Researcher: The target is a bacterial carbonic anhydrase: MIDLIKTSCQYEIVGILDAQLDVDSEVSGVTVLGDDSVLLELYGKGIKHACIAIGSVKDNSKRKAMYEKVKHAGFSIPTLIHPSAIISDKSQILEGVQVMAGAIVQTNALIGENTIVNTRAIVEHDCIISSHVHICSGAVMSGGCIIGEGTFIGAGATVIHGIKIGKGALIGAGSVVITNVPDGAAVKGVPAK

The starting nanobody, numbered sequentially along its chain, is: QVQLQESGGGLVQAGGSLRLSCAASGSLSSSDRMGWYRQAPGKLRELVAAIAGDRPYDYADSVKGRFTISRDNAKNTVYLQMNSLKAEDTAVYYCNARVKRGRYFEHYWGQGTQVTVSS

The two are predicted to dock like this:
């Protein structure tokens, strides 16, 4: 996260909030200011922008909860796009989205709030990716896919054109998805089941 | 500078329908994200539905299948069609717009419109 922000050259990092790190310790030269309880204090002091540095491994619920907490405190959460990402000028990249190195977002794609498009992931034309989704490294969303809120698309997974994946689904790494996936389902394999 | 004006709220019996409207004025692009939020007494404001351009993309679980967000870009207006209303839908409903400024977003809110569902 800090490396992505510094590479973009758009912001000065004021500090880190973490529940587990000691106040006044440092991460990559950035001072830990406390835990999340100081959000409103920082907002009152004029700090208006925040980034969500919590990743997700199998479940996006913690990242979603943090996004909501930060938004309720009044912060703006900027988009962070790695300079090596290829983003169509006709795509819509919404608040708090992170697009990692080598990722591709094609024409008329919509990427909902707080979604991660990870390293070398591909979101093809006309996809609708809802909020709080994680499209893991090397995953491919073929044209016209619809991905529900909070869904986790595992590394290297391939979703063929026109597939709808519901809310809160888990798509196993390396899976090939050729049929629609209902809300909350976990599927894996080739073809995914 | 964006101004948002909600309308269409009111009192309705359970099972009934209402259509909320949010008229936007000022420097809002047809592609900017808009959403409906609601706040019941003693609760935090929650997202109800979101739309970017003319494409809805998020709905709260509690309203999915009953509410539909839509947008008329010619009138610069966003709608919330609320069907099969329940007592728990009683809240003040707020229109929200998020105007993209490069990598960050400016947030605008309407004044709210009361929806009251009686049993």

Modeller: All structures and binding effects here come from computation rather than measurement.

Researcher: Tell me whether S31->Q + Y57->I + Y59->L gains or loses affinity for the target.

Modeller: It loses a great deal of predicted affinity. Originally, the backbones of S31 in CDR1 and Y59 in CDR2 hydrogen-bond to target Q92 and K167. Y57 lies against target L94, L110 and E113 and hydrogen-bonds to E113. Isoleucine lacks its ring and hydroxyl, a plausible cause, but the candidate has no reliable pose to check.

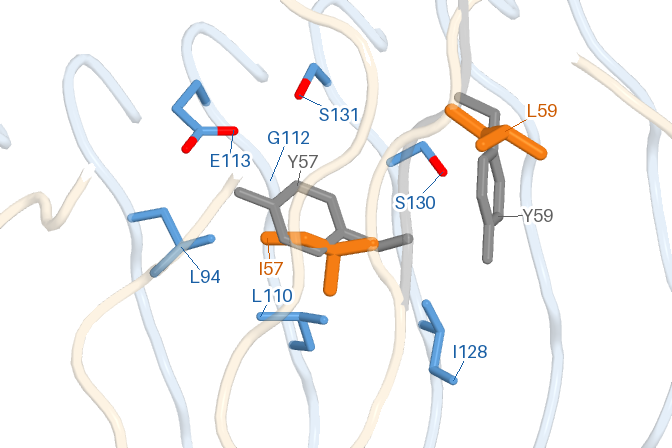
Y57->I and Y59->L overlaid on the earlier pose near target L94, L110 and E113, with old side chains gray, new ones orange and target residues blue. These views use one predicted model apiece and draw its polar contacts as dashes; only those that persist from model to model count as bonds in the text.

Researcher: Any binding penalty from R55->S + K100->F + R103->L?

Modeller: Yes, a large predicted penalty. R55 in CDR2 hydrogen-bonds to target Q92 and N108, while in CDR3, K100 and R103 bond to the backbones of target I93 and T79. Three positive charges go at once and the model finds no convincing complex, so blame can't be assigned.

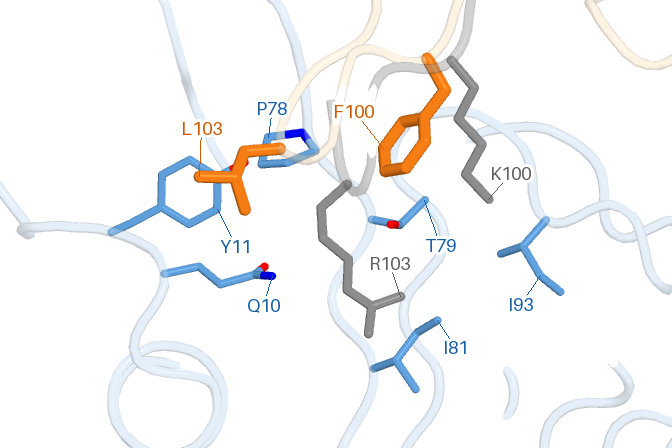
R103->L and K100->F overlaid on the earlier pose near target Q10, T79 and I93.

Researcher: Would R55->I + H107->D make the binder better?

Modeller: Probably, yes; predicted binding improves. I55 gives up arginine's hydrogen bonds and nestles against target L110 and I128, a natural hydrophobic match. In CDR3, H107's hydrogen bonds to target K71 and E95 give way to a salt bridge from D107 to K71, though E95's like charge is nearby. Binder S31 also loses its bond to Q92. Either substitution could supply the gain, and both enter the working design.

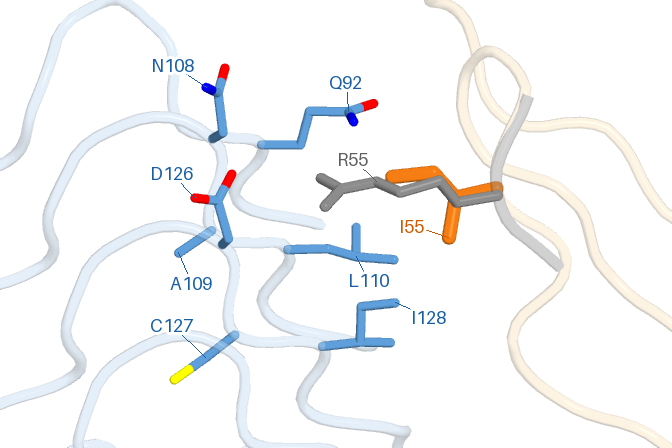
R55->I beside target Q92, N108, L110 and I128.

Researcher: Does A52->T + K100->F + R103->S gain or lose affinity?

Modeller: It loses heavily in the prediction, with no dependable pose. A52 in CDR2 sits against target L94 and L110, where a branched threonine might fit poorly. Phenylalanine also cannot replace K100's side-chain bond to target I93, and R103 had been touching target I81. The effects can't be separated.

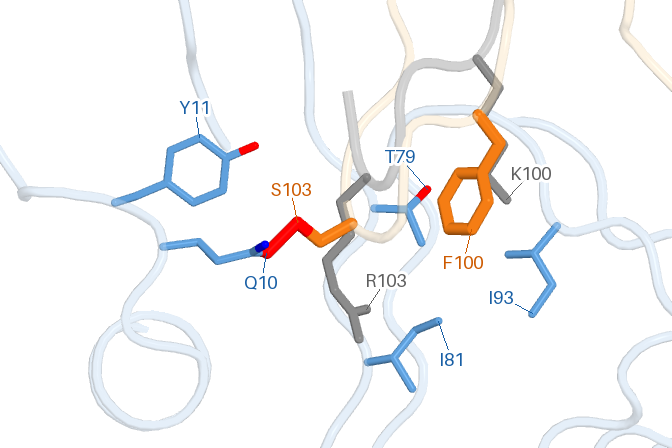
R103->S and K100->F near target T79, I81 and I93.

Researcher: Is there a penalty for Y59->W + Y104->S + F105->L?

Modeller: Yes, the model predicts a severe one and cannot place the binder confidently. Besides enlarging residue 59, this strips two rings from CDR3: Y104 rests on target H49, and F105 on target T79, L94 and E95. Smaller side chains may leave that surface poorly covered.

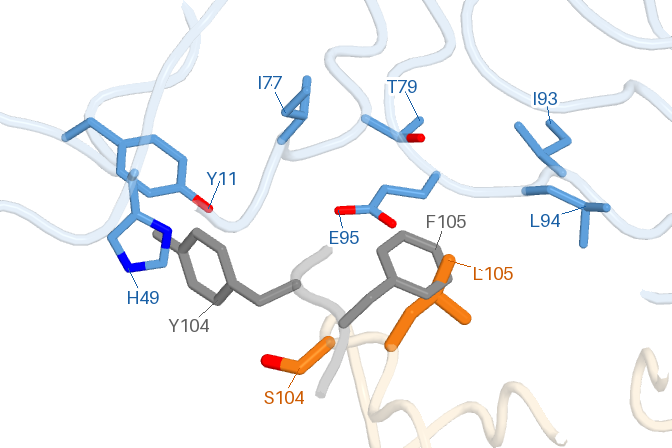
F105->L and Y104->S near target H49, T79, L94 and E95.

Researcher: Would K100->Q + R103->E + D107->N be an improvement?

Modeller: Probably not; predicted binding is much worse. Q100 loses the bond to target I93, and neutral N107 loses the salt bridge to K71. E103 touches target Y11 but drops the backbone bond to T79. Binder F105 also leaves T79 and L94, and A52 leaves L110, suggesting that the disturbance spreads beyond CDR3.

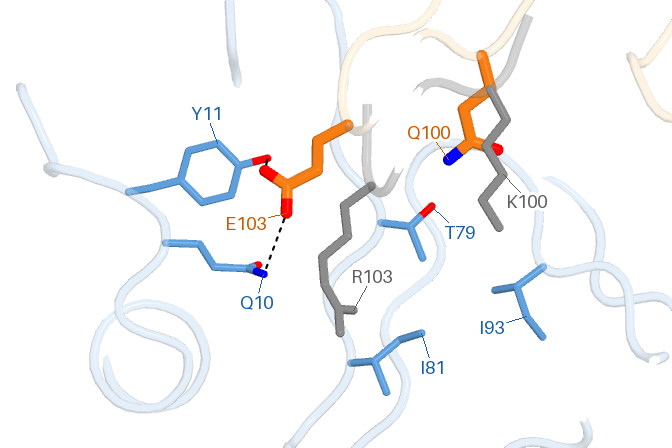
R103->E and K100->Q near target Y11, T79 and I93.

Researcher: Which way does affinity move with Y57->N + Y59->F + Y104->H?

Modeller: Sharply down, in the model. F59 keeps the backbone bond to target K167, and H104 still meets H49. N57 retains target L110 and S130 but loses L94 and E113, while binder R98 loses its salt bridge to E95. The missing tyrosine at 57 is the likeliest cause, since asparagine is too short to span that patch.

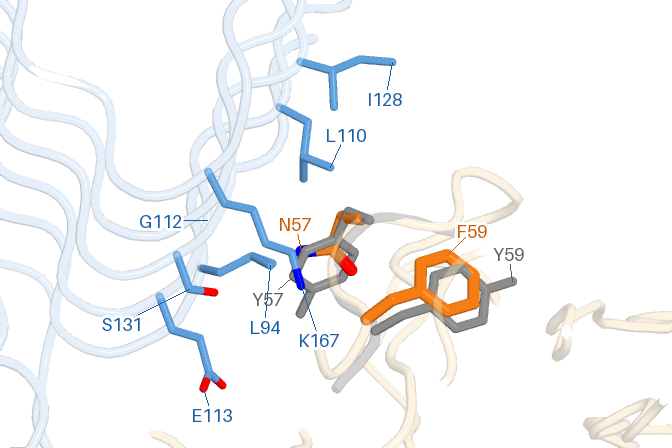
Y57->N and Y59->F near target L94, L110, E113 and K167.

Researcher: Any binding cost to I55->L + Y59->S + R103->Q?

Modeller: None predicted, and no bonus either. L55 only grazes target Q92 and L110, where isoleucine sat against L110 and I128. S59 and Q103 preserve the backbone bonds to target K167 and T79, which need no particular side chain. Q103 adds a hydrogen bond to target Q10, perhaps offsetting the lost packing. The working design keeps I55, Y59 and R103.

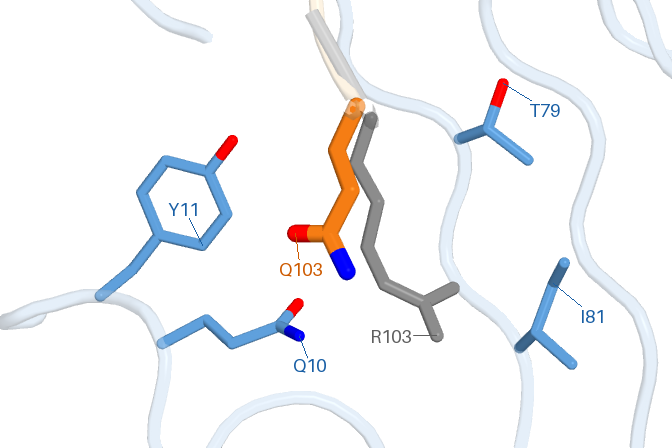
R103->Q beside target Q10, Y11, T79 and I81.

Researcher: Would S31->I + K100->Q help?

Modeller: Probably not; modelled binding is worse. S31 only brushes target Q92, and I31 finds no lasting partner. Q100 hardly reaches target I93, whose backbone lysine bonded, and binder F105 slips off T79. Losing lysine's reach seems the more likely problem.

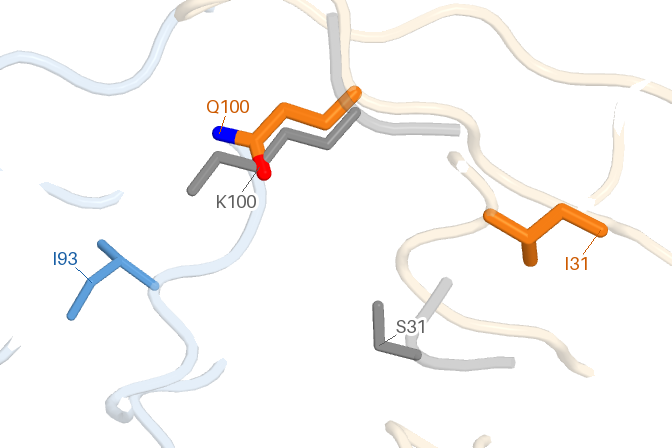
K100->Q and S31->I with target I93.

Researcher: Tell me whether A52->Q + K100->T + Y104->F gains or loses affinity.

Modeller: It is predicted to lose a lot, and its pose is uncertain. F104 keeps a ring that could meet target H49, but glutamine adds polar bulk by L94 and L110, and threonine is probably too short to bond I93. Every candidate replacing K100 so far has suffered, always alongside other substitutions.

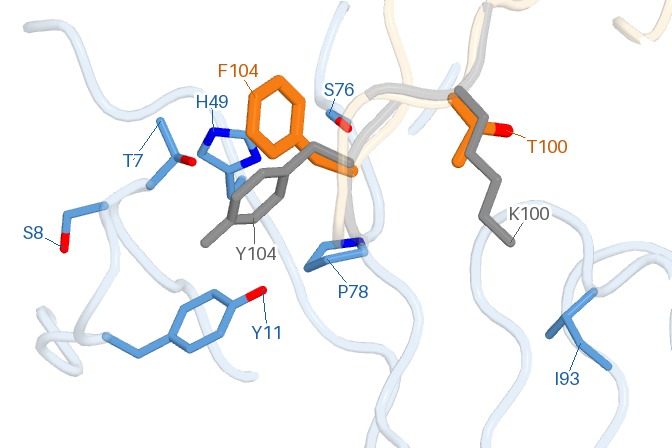
Y104->F and K100->T overlaid on the earlier pose near target H49, P78 and I93.

Researcher: Any penalty from S31->I + D32->N + V99->T?

Modeller: None; the prediction shows a bonus. In CDR1, D32 had no stable partner, whereas N32 hydrogen-bonds to the backbone of target I93. An amide can donate a hydrogen bond that a charged aspartate cannot, which may explain the gain. Neither I31 nor T99 in CDR3 holds a contact, though binder F105 now also reaches target P78. All three substitutions join the working design.

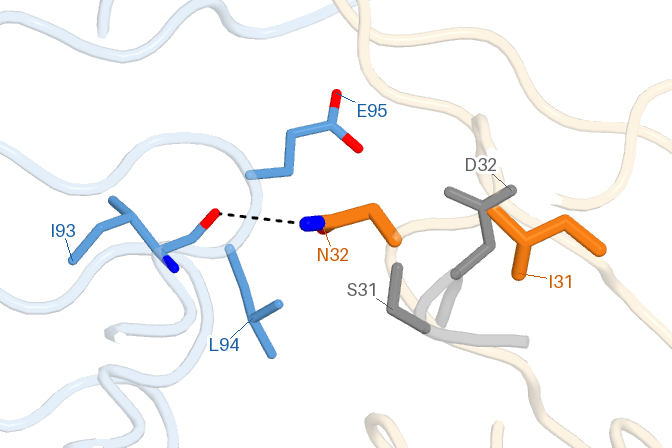
D32->N and S31->I near target I93, L94 and E95.

Researcher: Would D58->E + R103->S + Y104->M make it better?

Modeller: Probably not; predicted binding looks unchanged. In CDR2, E58 keeps the hydrogen bond to target S131 and adds one to S130, but remains near the negative E113 and E149. S103 preserves the backbone bond to target T79, and M104 still covers H49; both trade P78 for Y11. These positions seem tolerant, but nothing is carried forward.

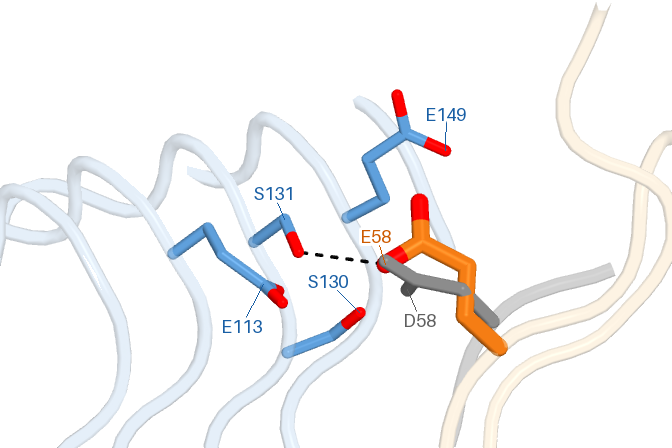
D58->E beside target E113, S130, S131 and E149.

Researcher: Does R98->K + D107->I raise or lower affinity?

Modeller: It lowers the computed affinity. In CDR3, K98 keeps arginine's salt bridges to target E95 and E113 but no longer lies against E95. I107 forfeits the salt bridge to target K71 and makes only glancing contact. A hydrophobic side chain probably suits this charged spot poorly, though either substitution may contribute.

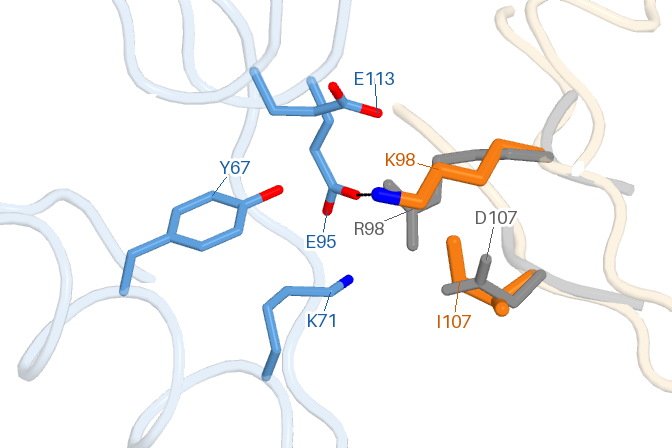
R98->K and D107->I near target K71, E95 and E113.

Researcher: Does R98->T + F105->G carry a binding penalty?

Modeller: Yes, a heavy predicted one, and no credible pose emerges. Threonine cannot form R98's salt bridges to target E95 and E113. Glycine removes the ring lying across target P78, T79, L94 and E95, and may loosen CDR3 as well.

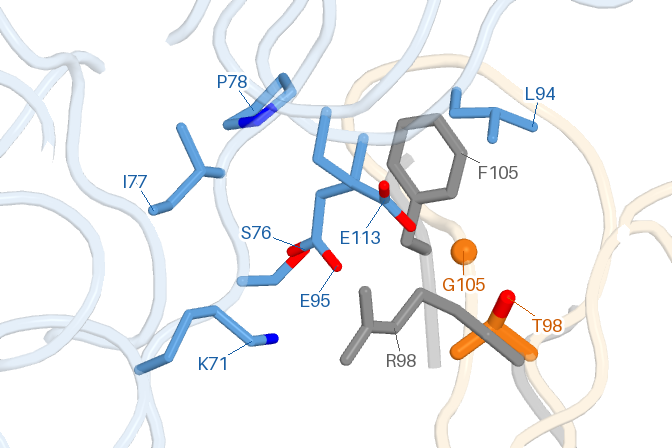
F105->G and R98->T overlaid on the earlier pose near target P78, L94, E95 and E113.

Researcher: Would Y57->N + F105->I improve the binder?

Modeller: Probably not; it looks far worse in the model, with no settled binding position. Y57 and F105 both rest on target L94, so this removes both rings there. Isoleucine stays hydrophobic but lacks a broad, flat face. Still, Y57->N appeared in an earlier poor candidate and could account for the loss itself.

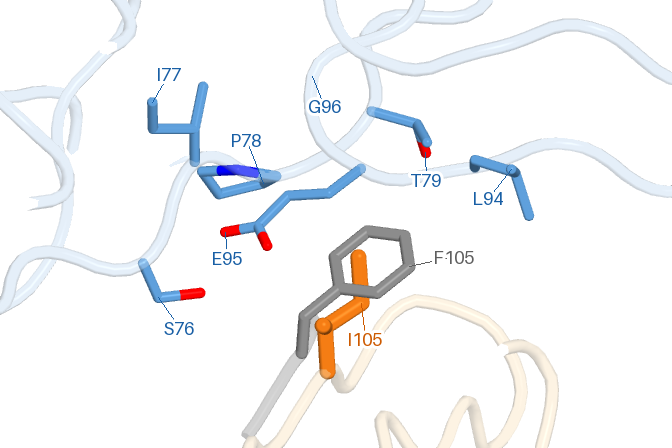
F105->I overlaid on the earlier pose near target P78, T79, L94 and E95.

Researcher: Is affinity gained or lost with R33->P + Y59->V + F105->D?

Modeller: Much is lost, by prediction, and the pose is unresolved. Y59 by now scarcely meets target K167, so the other substitutions look more suspect. Proline removes R33's salt bridge to target E113 and may distort CDR1. Aspartate puts a negative charge where F105 lay against target L94 and the acidic E95.

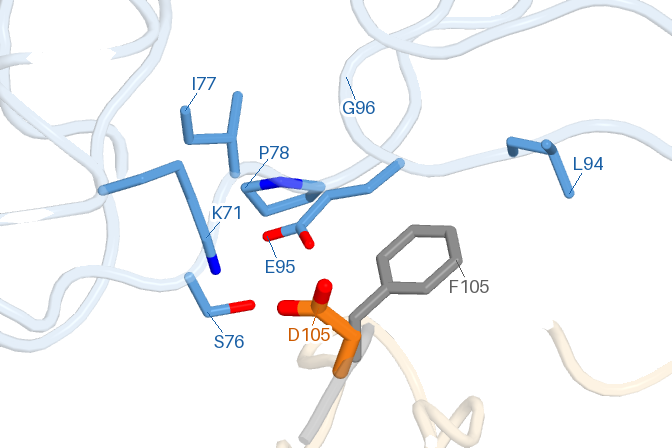
F105->D overlaid on the earlier pose near target P78, L94 and E95.

Researcher: Any penalty from A52->E + R103->N + Y104->N?

Modeller: None is predicted, nor any bonus. E52 trades target L94 for Q92 and keeps L110, so size or polarity at 52 is unlikely to explain the earlier losses alone. N103 still hydrogen-bonds to target T79, and N104 bonds to H49 in place of ring packing. Elsewhere, binder R98 gains a bond to target Y67, while G53 and Y57 lose backbone bonds. The working design stands.

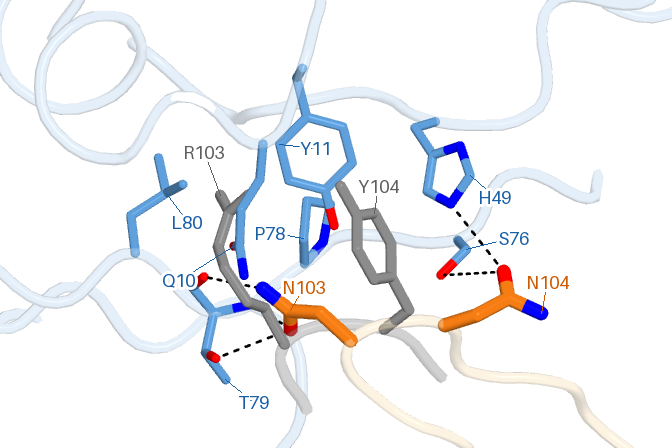
R103->N and Y104->N near target H49, P78 and T79.

Researcher: Which design is best overall?

Modeller: The one carrying S31->I + D32->N + R55->I + V99->T + H107->D. It is predicted to bind far better than the start, with a confidently modelled interface: QVQLQESGGGLVQAGGSLRLSCAASGSLSSINRMGWYRQAPGKLRELVAAIAGDIPYDYADSVKGRFTISRDNAKNTVYLQMNSLKAEDTAVYYCNARTKRGRYFEDYWGQGTQVTVSS

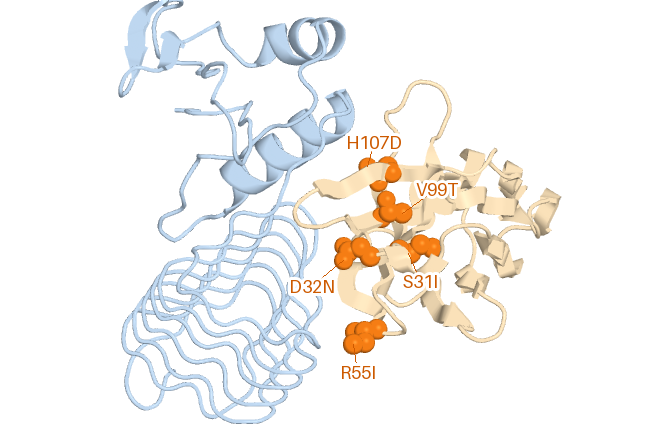
The whole final complex, with the target pale blue, the binder pale orange and side chains that differ from the start as orange spheres.

Researcher: What does this target want from a binder?

Modeller: The predictions favor aromatic rings at binder 57 and 105 around target L94, with a hydroxyl at 57 for E113, and isoleucine at 55 against target L110 and I128. They favor arginines at 33 and 98 facing the acidic E113 and E95, aspartate at 107 facing K71, and asparagine at 32 for the backbone of I93. Framework D61 and K64 pair with target K167 and D183, but were never varied.

Binder positions 52, 58, 59, 103 and 104 accept some variety, with 103 keeping a hydrogen bond to target T79 in every tolerated case. The predictions argue against shrinking Y57 or F105 and against removing the charges at 33, 98 or 107. K100 also seems worth keeping, although it has no steady contact in the final complex. Because substitutions always came in groups, each of these preferences is an inference.